An exposed tryptophan, one of the pair that gives WW domains their name, lay at the edge of a small sheet on our target, a WW domain-containing protein from Bilateria. A nanobody was modelled against that sheet. Every structure here was computed, and every change in binding was a prediction rather than a measurement.

The target: MGETCRELPLPPGWEEAVDFDGRVFYIDHNLQRTSWIDPRDRLTKPHTFADCISTELPIGWEEFRDSEHGIYYIDHLNQLNQREDPRQMWHCHQQKMLED

The starting nanobody: QVQLQESGGGLVQPGGSLRLSCAASGLTRSYPIRGWFRQAPGKEREFVAMIILSTGTTDYADSVKGRFTISRDNGKNTVYLQMDSLKPEDTAVYYCAAARPGIDNWLDPKDYESWGQGTQVTVSS

Backbone model:
């Protein structure tokens, strides 16, 4: 849960919810759906890895810490996870393309 | 995974009432989205009502608004559907369903991962 007094308001028809495990998700009454992705991220997060500054992750990605598994990365758009930092994978890919 | 069992169906006259129950067991905490759907013979399974257990958020099909009420008892892992002012068009097998957060359309039965066996509701004069 972020600091609510400094956060942008949710768009009309949206509601923040917490599941029984304490994870935040979002309810969209406009389209009758739920989402793990904060709808305000389009205004506050980079859209691609190329747009990221410092340690940012782009929209749809989440860094998750699990006491049993350590740090891993969830790609909510593709419903996958991975232990490799996607920012480092992207940087390595860019370096290989430049070597050509 | 979560297992679901409906109960409370039966035969009732038009204008009557029934209360359906959906008891859940297994990984119930992972499935806070619960829905009721119904299927009449020869028809597709259609949305009736849903509830998000952690928030109490509900939604209803237009055809049942004001007559049906979905509710929860989280301590018993049970969801209820109170059906009042029943009409012959409410005759169907009623199914409860469960989903994890992140579904694209809670009206769509394809978005729900677990289903009960169904309970028959018959409204006849």
């Amino acid at each position: 849960m972020g600091e609510t007094c400094r956060e942008l308001p949710l768009p009309p028809g949206w509601e923040e919810a917490v599941d029984f495990d304490g994870r935040v998700f979002y309810i969209d009454h406009n389209l009758q759906r739920t989402s793990w992705i904060d709808p305000r991220d389009r205004l506050t997060k980079p859209h691609t890895f190329a747009d990221c500054i410092s340690t940012e992750l782009p929209i749809g990605w989440e860094e998750f810490r699990d006491s049993e598994h350590g740090i891993y990365y969830i790609d909510h758009l593709n419903q996958l996870n991975q232990r490799e930092d996607p920012r480092q994978m992207w940087h390595c890919h860019q370096q290989k393309m430049l070597e050509d | 995974q979560v297992q679901l069992q409906e109960s409370g169906g039966g035969l009732v006259q038009p204008g009557g009432s029934l209360r359906l129950s959906c008891a859940a067991s297994g990984l119930t905490r992972s499935y806070p989205i619960r829905g009721w759907f119904r299927q009449a013979p020869g028809k597709e399974r259609e949305f009736v009502a849903m509830i998000i257990l952690s928030t109490g958020t509900t939604d209803y099909a237009d055809s049942v608004k004001g007559r049906f009420t979905i509710s929860r008892d989280n301590g018993k892992n049970t969801v209820y559907l109170q059906m009042d002012s029943l009409k012959p068009e409410d005759t169907a097998v009623y199914y409860c369903a469960a989903a994890r957060p992140g579904i694209d359309n809670w009206l769509d039965p394809k978005d729900y991962e677990s289903w009960g066996q169904g309970t028959q509701v018959t409204v006849s004069s």

Numbering ran sequentially along each chain, without an antibody scheme. The binder's CDR3 reached that tryptophan, W36, and ran alongside target residues Q32 to T34, while CDR1 and CDR2 met the target's F20. Each round tested a mutation on the best design so far, the template.

## Round 1: N105→V

We began in CDR3, where N105 only grazed the target's Q32 and R33. With N105→V, the binder was predicted to bind more loosely. No reliable placement emerged, and such faint contacts hardly explained the loss.

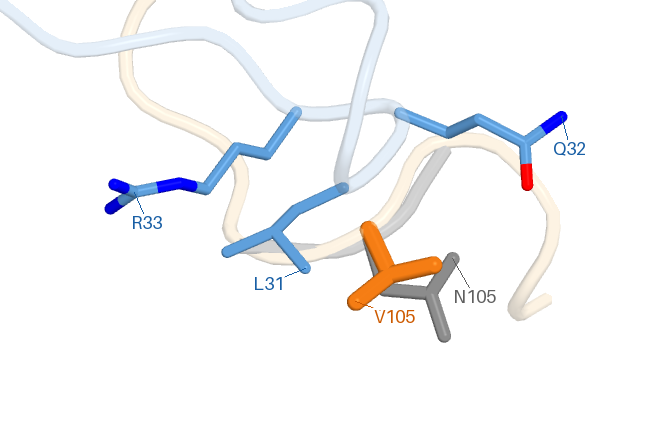
N105→V near target L31, Q32 and R33, with the old side chain gray, the new one orange and target residues blue. Only one of the repeated predictions is pictured each time, with dashes for its possible hydrogen bonds; the text goes by what most predictions agree on, which may be fewer bonds.

## Round 2: S54→K

S54, in CDR2, hydrogen-bonded to the backbone of target V18 and rested against F20. Bearing S54→K, the binder was expected to bind less strongly. The complex was uncertain, but a long lysine probably could not reproduce serine's close-range bond.

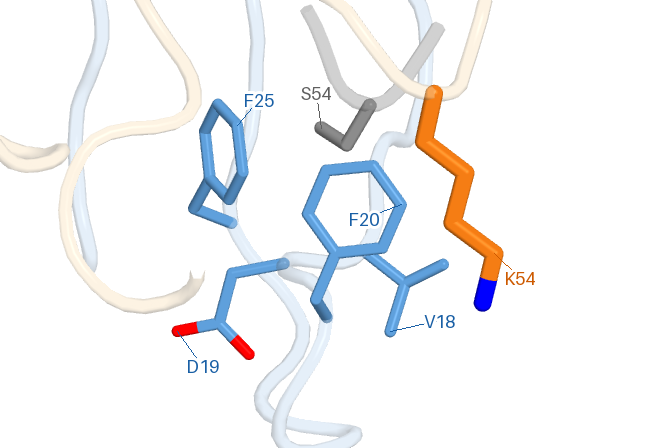
S54→K near target V18, D19, F20 and F25.

## Round 3: D104→E

D104, in CDR3, brushed target L31, Q32 and R33. D104→E had a roughly neutral influence on predicted binding. Glutamate kept the charge and the same light contacts, so its extra reach apparently added nothing.

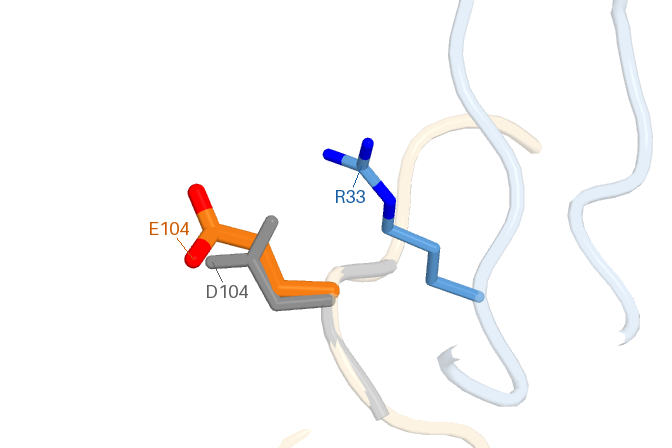
D104→E beside target R33.

## Round 4: D104→Y

The same lightly touching aspartate then became aromatic. Next to the template, the D104→Y variant was predicted to bind worse. Its placement was unresolved. Since glutamate was tolerated, either the ring's bulk or the loss of negative charge near target R33 may have been responsible.

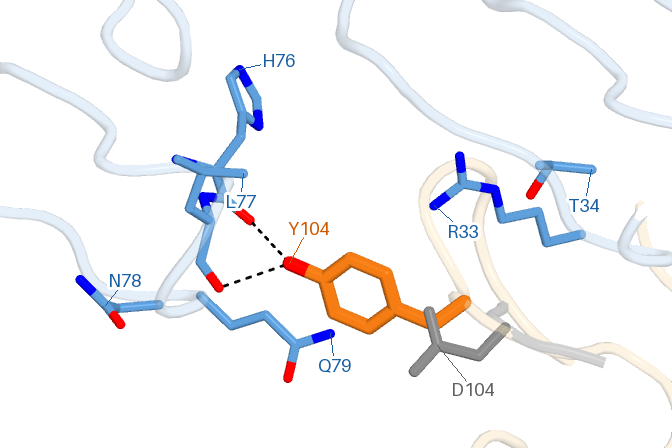
D104→Y with target R33, T34 and H76 to Q79.

## Round 5: L53→M

L53, in CDR2, lay against target F20. For the L53→M variant, the computed strength of binding persisted. Methionine covered the same ring, suggesting that either hydrophobic side chain would serve.

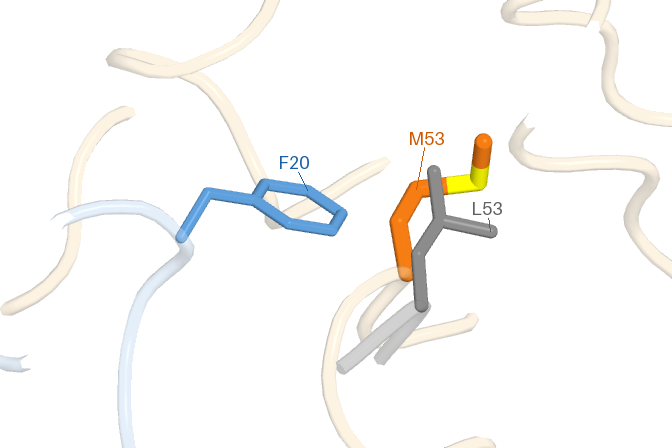
L53→M beside target F20.

## Round 6: W106→Y

W106, in CDR3, nestled against target I27, Q32, R33 and T34, and shared a backbone hydrogen bond with Q32. W106→Y loosened predicted binding. The model gave no trustworthy arrangement, though tyrosine's single ring plausibly covered too little of this broad patch.

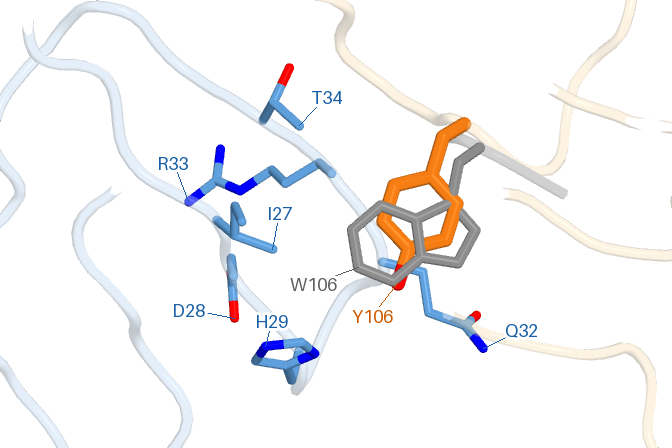
W106→Y among target I27, D28, H29, Q32, R33 and T34.

## Round 7: I103→L

I103, in CDR3, hydrogen-bonded to target T34 through its backbone. Bearing I103→L, the binder was expected to bind about as strongly as before. Leucine kept those bonds, which needed no particular side chain, and added packing on T34 without evident benefit.

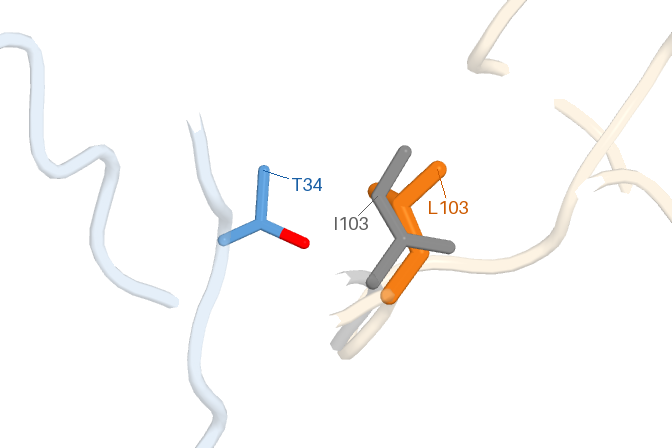
I103→L beside target T34.

## Round 8: G102→Y

Its neighbor G102 also made a backbone hydrogen bond to target T34. G102→Y disfavored binding in the prediction. No dependable complex formed, perhaps because the loop needed glycine's flexibility or lacked room for a ring.

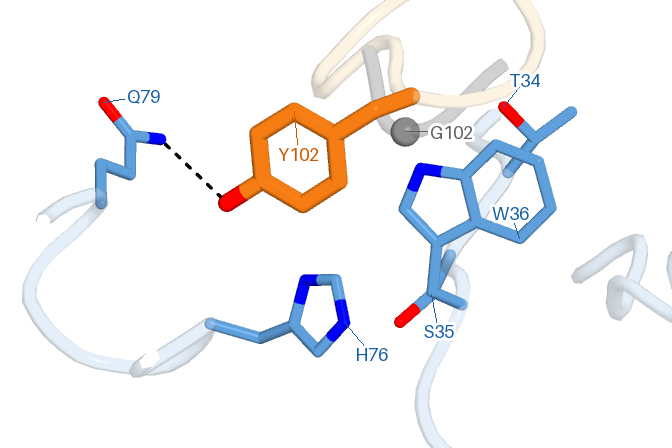
G102→Y with target T34, S35, W36, H76 and Q79.

## Round 9: S54→H

We returned to the serine that touched target F20 and bonded to V18's backbone. The S54→H variant was predicted to bind worse than the template. Its position on the target was doubtful. Histidine and lysine both being larger than serine, space seemed the likely constraint.

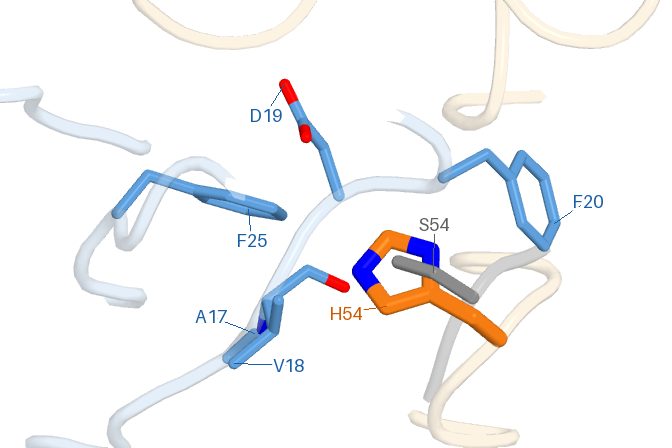
S54→H near target A17, V18, D19, F20 and F25.

## Round 10: Y31→F

The binder's Y31, in CDR1, had no lasting contact with the target. With Y31→F, computed binding held steady. Phenylalanine stayed clear too, so the missing hydroxyl presumably had no interface role.

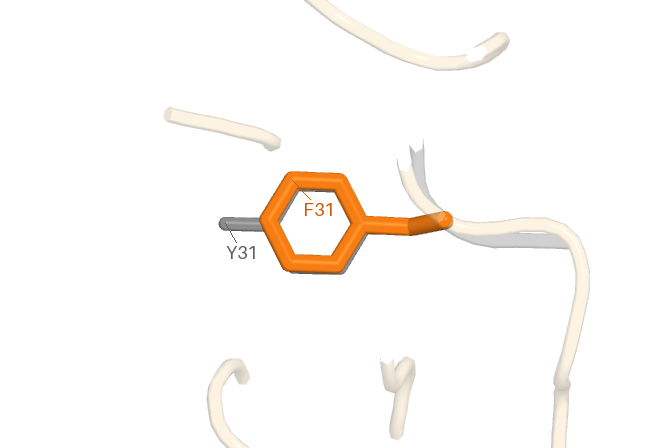
Y31→F, with no target residue near enough to draw.

## Round 11: I103→K

Next, I103, with its backbone bonds to target T34, received a charge. With I103→K, the binder was predicted to bind more tightly, and this became the template. Yet lysine only skimmed target R33 and T34, and the bonds no longer appeared, so the contacts left the gain unexplained. Since leucine had changed little, a polar side chain may have suited a partly exposed position.

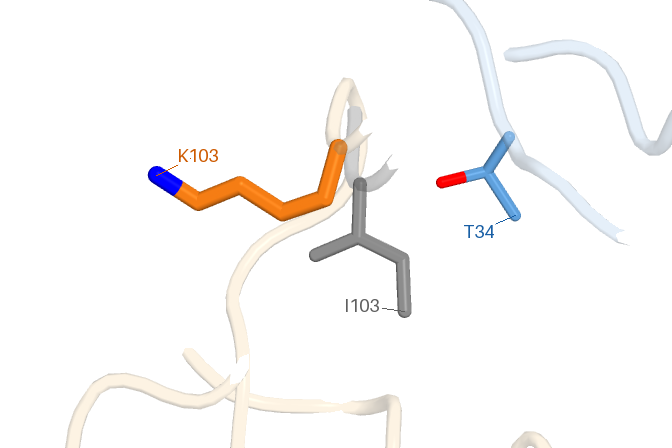
I103→K beside target T34.

## Round 12: L107→T

L107, in CDR3, leaned on target Q32. Bearing L107→T, the binder had essentially unchanged predicted strength, and leucine stayed. Threonine still met Q32, while the binder's P32 picked up target F20. A large hydrophobic group seemed unnecessary against glutamine.

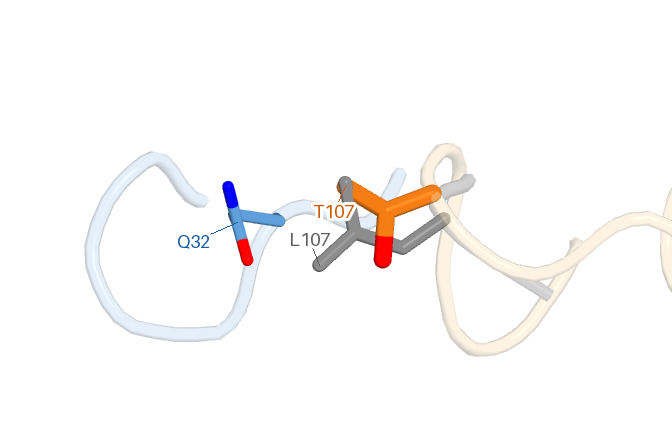
L107→T beside target Q32.

## Round 13: D59→G

In this template, D59 of CDR2 hydrogen-bonded to target Q32. D59→G strongly disfavored predicted binding. The binder found no convincing position. Glycine removed the carboxylate that could accept a bond from glutamine, and may also have made the binder's own strand less stable.

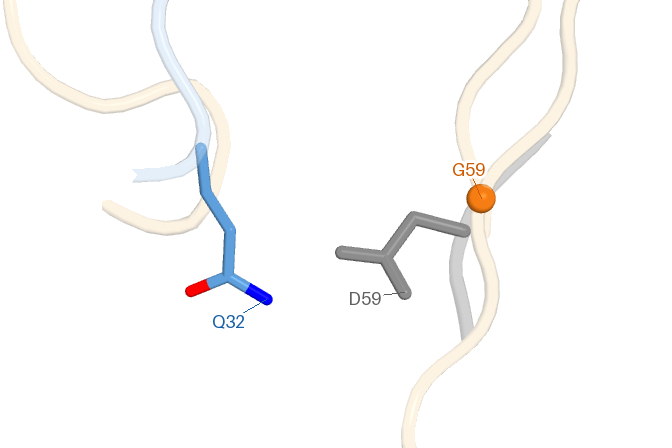
D59→G beside target Q32.

## Round 14: P101→L

P101, in CDR3, sat against target F25 and W36, with a backbone hydrogen bond to W36. The P101→L variant was predicted to bind better, and became the template. Leucine lost that bond but touched D19 and T34 as well as both rings, probably filling the space between them more fully.

The surrounding contacts shifted too. The binder's S54 traded its bond to target V18 for one to D19, and its T55 gained target F25. Its R29 lost a salt bridge to target D21, and its I33 eased off target T34.

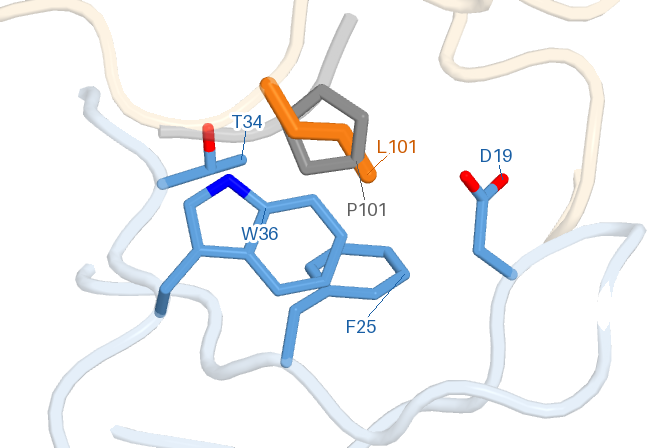
P101→L among target D19, F25, T34 and W36.

## Round 15: W106→S

W106 still spanned target I27 and Q32 to T34. For the W106→S variant, predicted binding strength fell sharply. Serine retained the backbone bond to Q32 but lost all the packing. Together with the tyrosine result, this pointed to the large indole surface as what mattered.

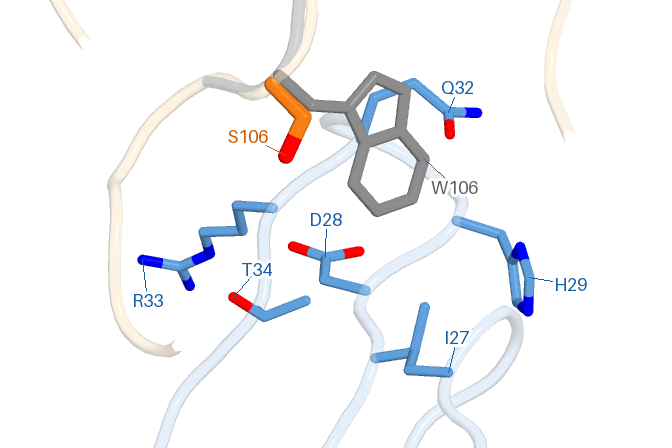
W106→S among target I27, D28, H29, Q32, R33 and T34.

## Round 16: I33→L

The binder's I33, in CDR1, now only grazed target T34. With I33→L, it was expected to bind much like the template, so isoleucine remained. Leucine made no persistent target contact, while the binder's L101 gained a backbone bond to target W36. Neither change seemed to count for much.

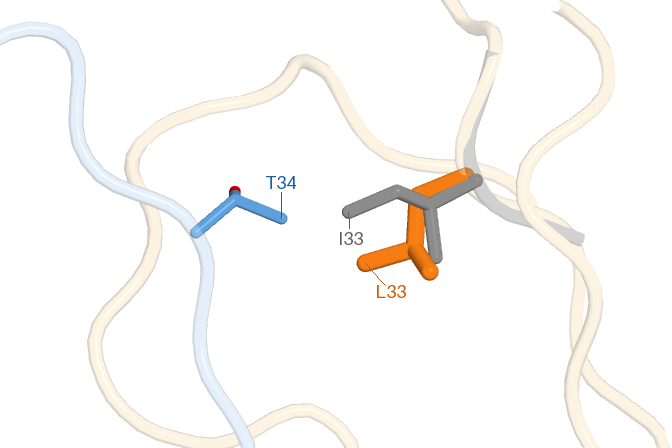
I33→L near target T34.

## What the target favored

The best design carried I103→K + P101→L. It was predicted to bind far better than the start, with moderate confidence in the modelled interface.

Its sequence: QVQLQESGGGLVQPGGSLRLSCAASGLTRSYPIRGWFRQAPGKEREFVAMIILSTGTTDYADSVKGRFTISRDNGKNTVYLQMDSLKPEDTAVYYCAAARLGKDNWLDPKDYESWGQGTQVTVSS

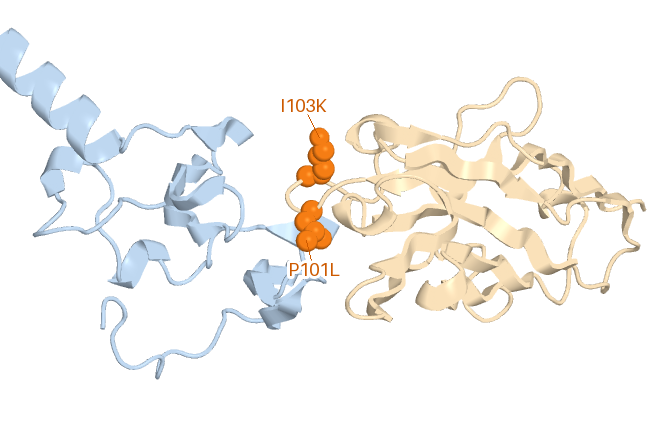
The final complex, with the target pale blue, the binder pale orange and side chains differing from the start as orange spheres.

The predictions favored two hydrophobic anchors on the binder: tryptophan at 106, across target I27 and Q32 to T34, and leucine at 101, against target F25 and W36. Between them, they favored glycine at 102, bonded to target T34, and lysine at 103, for unclear reasons. In CDR2, they preferred a small hydrogen-bonding serine at 54 and aspartate at 59, although the latter's bond to target Q32 was not evident in the final model. Target F20 was surrounded by the binder's R29, P32, L53, S54 and framework N74.

Binder positions 31, 33, 53 and 107 tolerated the modest changes tried, and 104 accepted either acid. The changes to avoid, by these predictions, were shrinking W106, stripping D59 of its side chain, adding bulk at 54 or 102, and placing tyrosine at 104 or valine at 105.